Client: The target is an ABM domain-containing protein.

Target sequence: MIVLVARYVTRPGMADRVEAAVREMITLSRQEEGCLRYEVNRSVERENEFLLYEVYRDEAALEAHRQSPHFRRIVQETIVPLLEQRERQFYRPVTP

Starting binder: HLLRFSGRASRELREEFMRAYQAHDALVQRRKRGNRAGGPPSAAERRALAELQAAKQRLEAAGFTRLQIIDLKEDAFDLAVLRKRRNNQ

This is the structural model for those sequences.
Amino acid sequence: MIVLVARYVTRPGMADRVEAAVREMITLSRQEEGCLRYEVNRSVERENEFLLYEVYRDEAALEAHRQSPHFRRIVQETIVPLLEQRERQFYRPVTP
Amino acid sequence: HLLRFSGRASRELREEFMRAYQAHDALVQRRKRGNRAGGPPSAAERRALAELQAAKQRLEAAGFTRLQIIDLKEDAFDLAVLRKRRNNQ
């Protein structure tokens, strides 16, 4: 199980466009068999900042997600050009 | 096994991989756009793929994990987008 935390900082004025794009990304990512969680949060304190919380079954599921047509179209071709900053950090779940 | 990314040799391997990834991806995208895709890769695209696979193997031999290599592909893409944006200003 792989936990990915991503942070997007949008270019000025682009936050509403990025929000519109992530709505479709949420729907499509949750249909992937290996995507166990896909949540996107808009910062209440910073207008242009988003926090993404993603969980994949394994590395193959993450790779399949990033090779999907919807990842290419939405994340790579639509969202990333609207960003000033994109950060990614990986975690493993801590379980009792 | 933990891999440390602070050394010059590690940086050179990562940069080699990212360049190879960008070069191969550019040829893949050109083919898909030019003739409505579905055709076989060109000789140039096949050579670029071979170079990418060799760069990936060098990362693996140096101890890079699958997850680290998956994430380097995104770094390569992000850098290519930023470069295009600067050139179009």

Consultant: All structures and binding effects here are predicted; none are measured.

Client: In the first trial, does changing binder aspartate 25 to tryptophan and phenylalanine 77 to threonine make a better or worse binder?

Consultant: A worse one, as predicted, so the start remains the current lead. Trp25 gives up a salt bridge to target Arg72 and only grazes target Gln76, against which Thr77 rests as Phe77 did. The lost charge pair may matter, but neither replacement is tested alone.

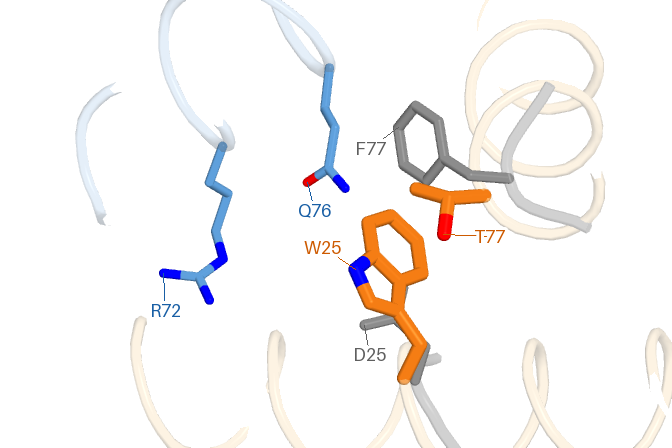
Aspartate 25 to tryptophan and phenylalanine 77 to threonine near target Arg72 and Gln76, with old side chains gray, new ones orange and target residues blue. The close-ups each come from a single predicted structure, whose polar contacts are dashed; the text goes by what most predictions agree on, which may be fewer bonds.

Client: Is arginine 66 to valine, with glutamate 74 to tryptophan, deleterious?

Consultant: Yes, predicted binding suffers severely. Binder position 66 loses its salt bridge to target Glu63, and position 74 its bridge to target Arg86. Trp74 reaches target Leu4 and Leu62, but that nonpolar contact apparently cannot compensate.

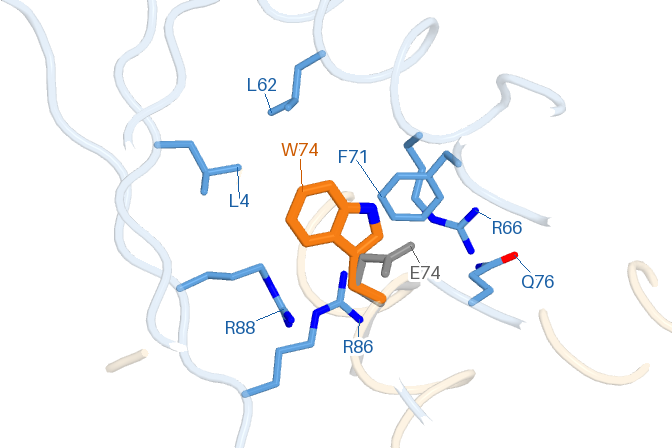
Glutamate 74 to tryptophan among target Leu4, Leu62, Phe71 and Arg86.

Client: Were the binder to carry glutamate 74 to aspartate and phenylalanine 77 to isoleucine, how would it fare?

Consultant: Likely better, and it becomes the current lead. Asp74 pairs with target Arg66, Arg86 and Arg88, where glutamate bridged only Arg86. Ile77 keeps the contact with target Gln76. This trial alone cannot apportion the credit.

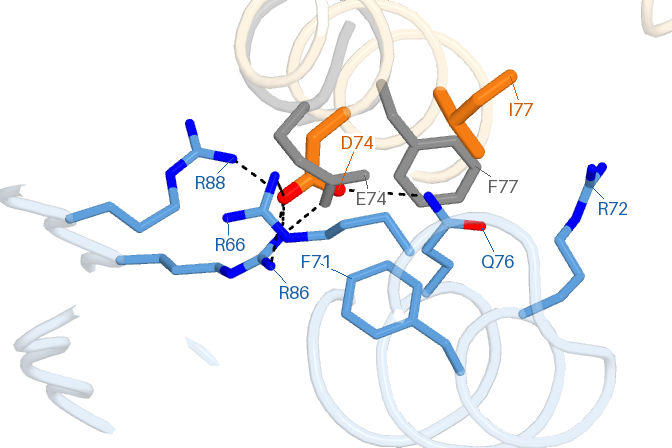
Glutamate 74 to aspartate and phenylalanine 77 to isoleucine near target Arg66, Gln76, Arg86 and Arg88.

Client: Does returning aspartate 74 to glutamate make it better or worse?

Consultant: Better, by prediction, and this is carried forward. Glutamate now retains all three arginine bridges, perhaps reaching them more comfortably with its longer side chain. The current lead differs from the start only by Ile77, so that replacement helps on its own.

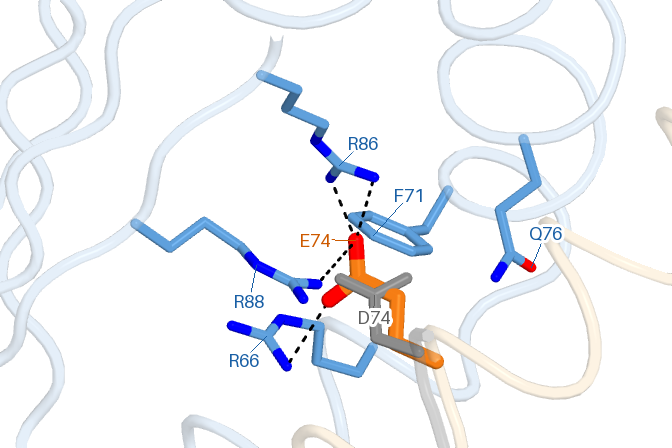
Aspartate 74 to glutamate beside target Arg66, Arg86 and Arg88.

Client: Is lysine 73 to histidine, with valine 81 to threonine, deleterious?

Consultant: Yes, strongly so in the model. His73 trades a salt bridge with target Glu63 for a hydrogen bond to target Arg66, while position 81 moves from target Glu77 to Val80 and Pro81. Binder Asp25 and Gln29 also lose target Arg72. Lost charge pairing is a plausible cause.

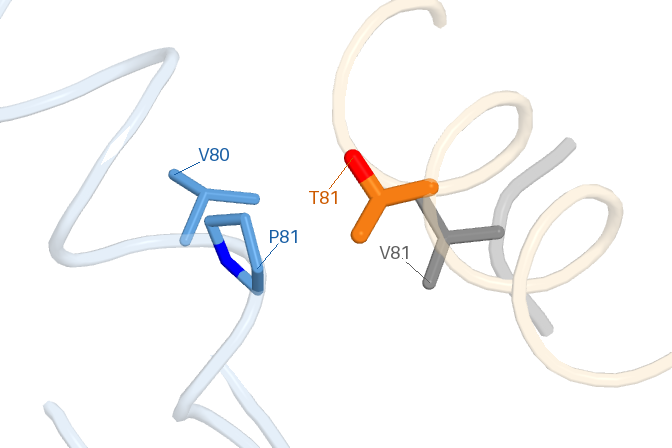
Valine 81 to threonine near target Val80 and Pro81, with the old binder laid onto the new pose.

Client: How would the binder fare with leucine 67 to tyrosine?

Consultant: Likely far worse than the current lead. Tyr67 keeps target Phe90 and exchanges target Glu59 for Ile2, while binder Arg66 loses its bridge to target Glu63. The larger ring may displace this end of the third helix.

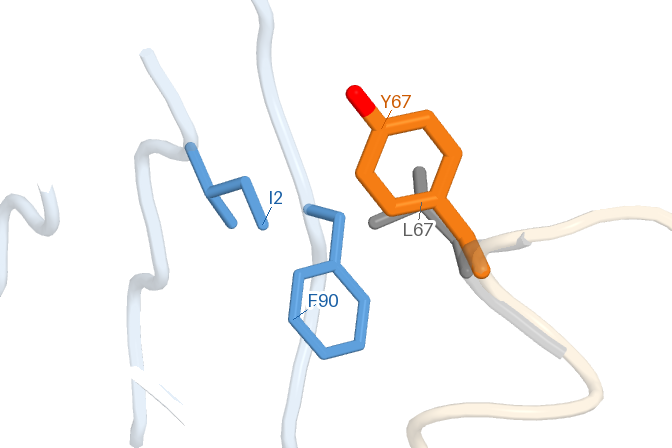
Leucine 67 to tyrosine near target Ile2 and Phe90, with the old binder laid onto the new pose.

Client: Does isoleucine 77 to tyrosine give a better or worse binder?

Consultant: A much worse one is predicted. Tyr77 still meets target Gln76, adding contact with target Arg72 and a hydrogen bond to target Glu77, but binder Gln29 and Leu82 lose their packing. Since phenylalanine also trails isoleucine, an aromatic ring may fit poorly here.

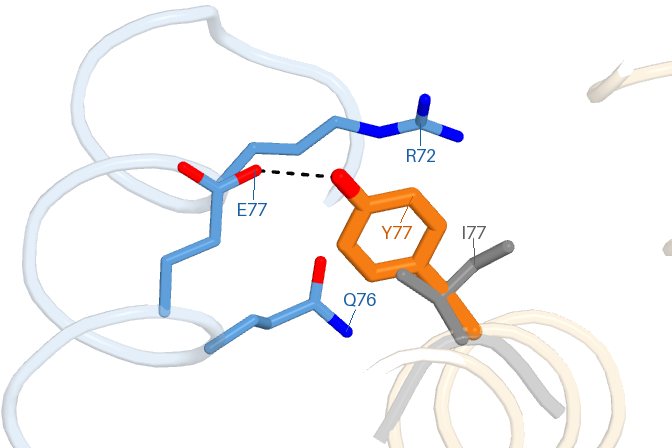
Isoleucine 77 to tyrosine beside target Arg72, Gln76 and Glu77.

Client: Is valine 81 to tyrosine deleterious?

Consultant: Yes, the computed loss is large. Valine touches target Glu77; tyrosine hydrogen-bonds to it and also lies against target Gln76. However, the backbone hydrogen bond between binder Glu74 and that glutamine disappears, suggesting that the bulk disturbs its neighbors.

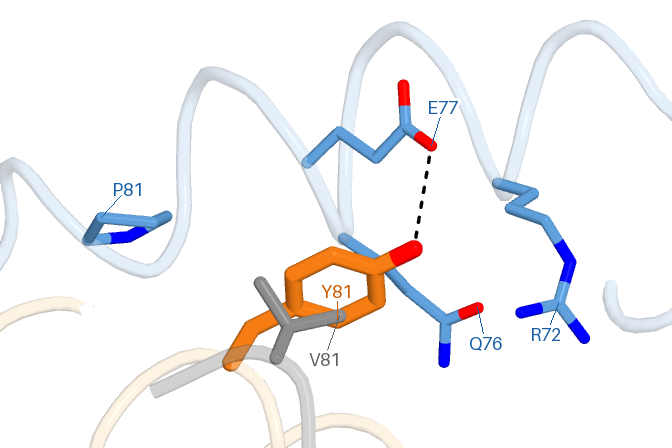
Valine 81 to tyrosine near target Gln76, Glu77 and Pro81.

Client: Were it to carry leucine 67 to isoleucine, how would it compare?

Consultant: Likely on par, so Leu67 stays. Isoleucine preserves the contacts with target Glu59 and Phe90 and adds target Ile2. This nonpolar patch seems to accept either isomer more readily than tyrosine.

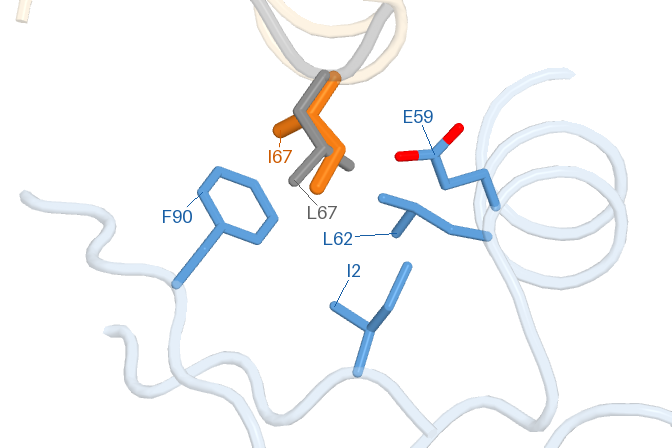
Leucine 67 to isoleucine near target Ile2, Glu59 and Phe90.

Client: Is the binder better or worse with glutamate 74 to arginine and arginine 85 to threonine?

Consultant: Far worse, by prediction. Previously Glu74 bridged three target arginines and Arg85 touched target Pro81. The variant cannot be placed reliably, so its contacts are unknown. Repulsion between Arg74 and those arginines is plausible, though Thr85 may contribute.

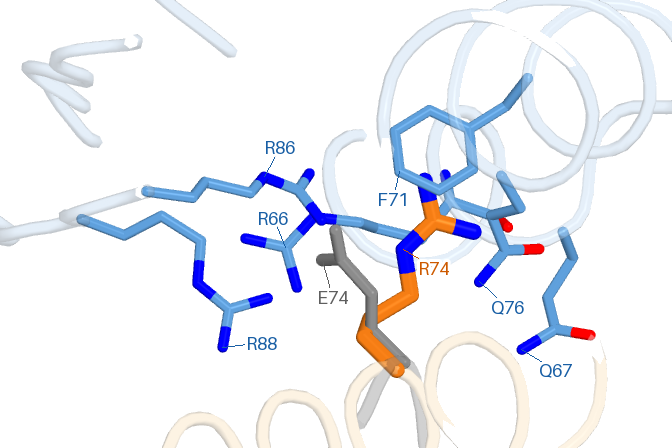
Glutamate 74 to arginine near target Arg66, Arg86 and Arg88, with the variant laid onto the earlier design's pose.

Client: Is aspartate 78 to glutamate deleterious?

Consultant: No, it is predicted to be advantageous, and it joins the current lead. Asp78 bridges target Arg86 and contacts target Gln76 and Val80. Glu78 instead bridges both Arg86 and Arg88. Its extra methylene probably brings the charge within reach of the pair, although binder Glu74 loses its bridge to target Arg66.

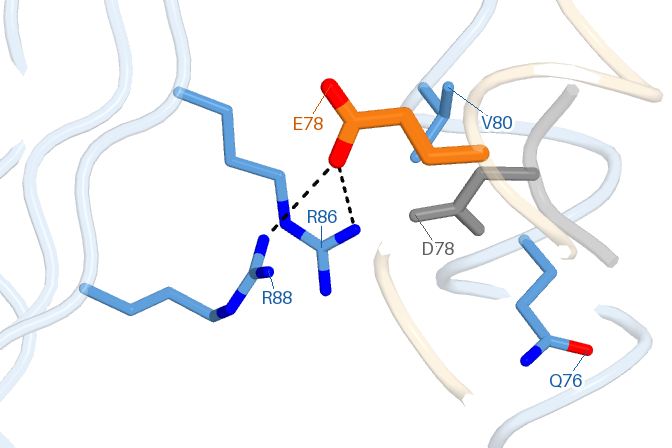
Aspartate 78 to glutamate near target Gln76, Val80, Arg86 and Arg88.

Client: How would it fare with leucine 82 to isoleucine and arginine 85 to methionine?

Consultant: Likely level with the current lead, which stands. Ile82 loses steady contact with target Val80. Met85 still rests on target Pro81, shedding both a hydrogen bond to its backbone and a like-charge encounter with target Arg11. These effects may cancel, or simply be small.

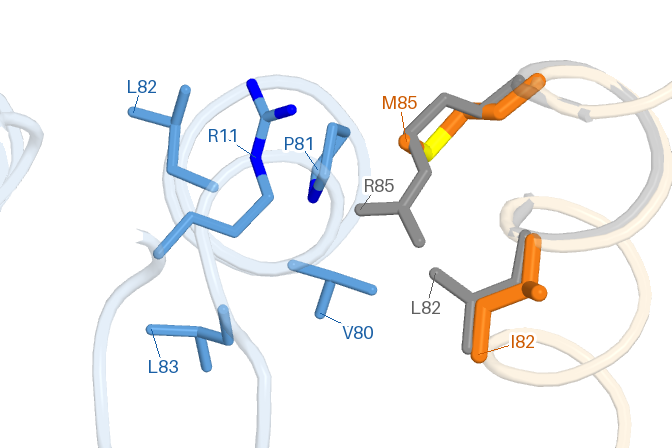
Leucine 82 to isoleucine and arginine 85 to methionine near target Arg11, Val80 and Pro81.

Client: Does aspartate 71 to phenylalanine make a better or worse binder?

Consultant: A worse one, in the model. The aspartate forms salt bridges with target Arg66 and Arg88 and touches target Phe90. The ring lies against all three but offers no charge, which probably explains the decline.

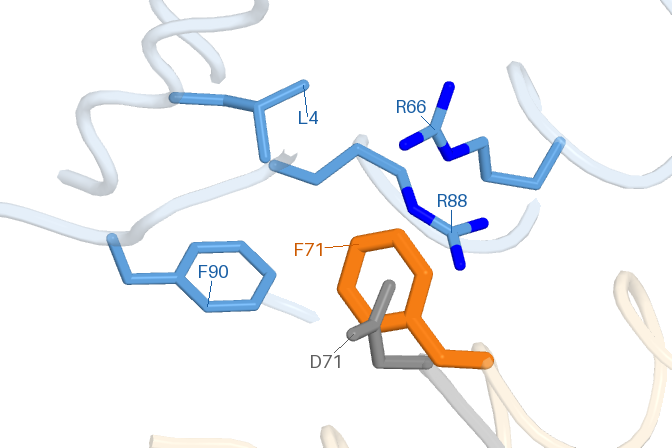
Aspartate 71 to phenylalanine among target Arg66, Arg88 and Phe90.

Client: Is leucine 82 to tryptophan deleterious?

Consultant: No, it is predicted to be neutral, and Leu82 stays. Tryptophan keeps the contact with target Val80, hydrogen-bonds to its backbone and reaches target Arg86. There seems to be room for bulk, but the added contacts bring no evident benefit.

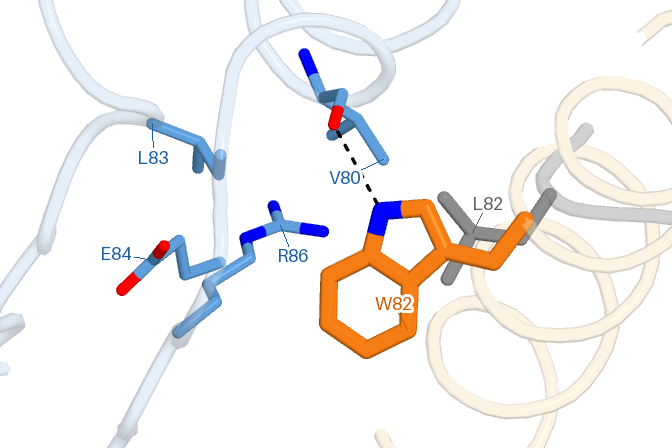
Leucine 82 to tryptophan beside target Val80 and Arg86.

Client: Were the binder to carry tyrosine 21 to valine, how would it fare?

Consultant: Likely about the same, leaving the current lead unchanged. Neither side chain at this first-helix position holds a steady contact with the target here, which fits the outcome.

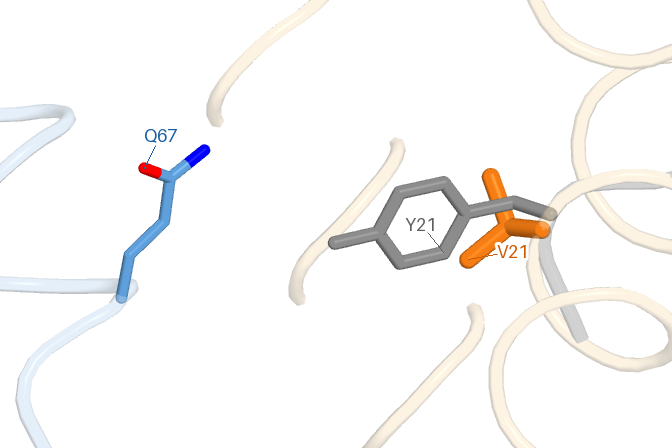
Tyrosine 21 to valine, shown with target Gln67.

Client: Does glutamate 78 to lysine make it better or worse?

Consultant: Much worse, by prediction. The bridges to target Arg86 and Arg88 vanish, leaving Lys78 against target Val80. Reversing the charge probably turns attraction into repulsion, consistent with both acids faring better here.

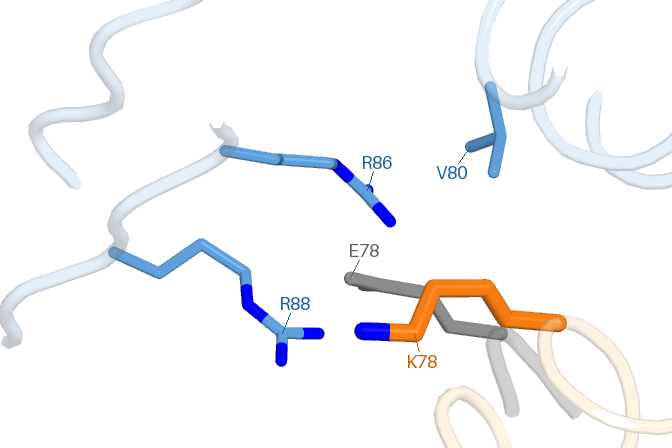
Glutamate 78 to lysine near target Val80, Arg86 and Arg88.

Client: Which design is best overall?

Consultant: The one carrying phenylalanine 77 to isoleucine and aspartate 78 to glutamate, which is predicted to bind far better than the start.

Its sequence: HLLRFSGRASRELREEFMRAYQAHDALVQRRKRGNRAGGPPSAAERRALAELQAAKQRLEAAGFTRLQIIDLKEDAIELAVLRKRRNNQ

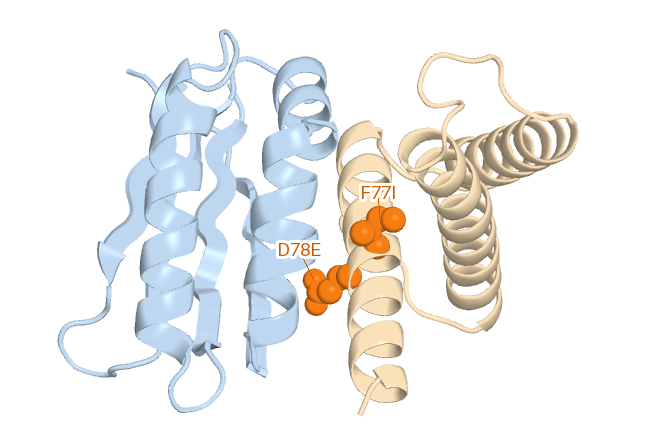
The final complex, with the target pale blue, the binder pale orange and the changed side chains, Ile77 and Glu78, as orange spheres.

Client: What does this target want from a binder?

Consultant: The predictions favor an acidic stripe along the binder's third helix: Asp71, Glu74, Asp75 and Glu78, facing target Arg66, Arg86 and Arg88. Glutamate is preferred to aspartate at 74 and 78. Binder Arg66 and Lys73 pair with target Glu63, and binder Asp25 with target Arg72, though those three are changed only alongside other replacements.

Around these charges, the predictions favor moderate aliphatic side chains: leucine or isoleucine at 67 against target Phe90, isoleucine at 77 against target Gln76, and valine at 81 against target Val80 and Pro81. Binder positions 21, 82 and 85 appear tolerant. Avoid aromatic rings at 67, 71, 77 and 81, a positive charge at 78, and probably any loss of the acid at 74.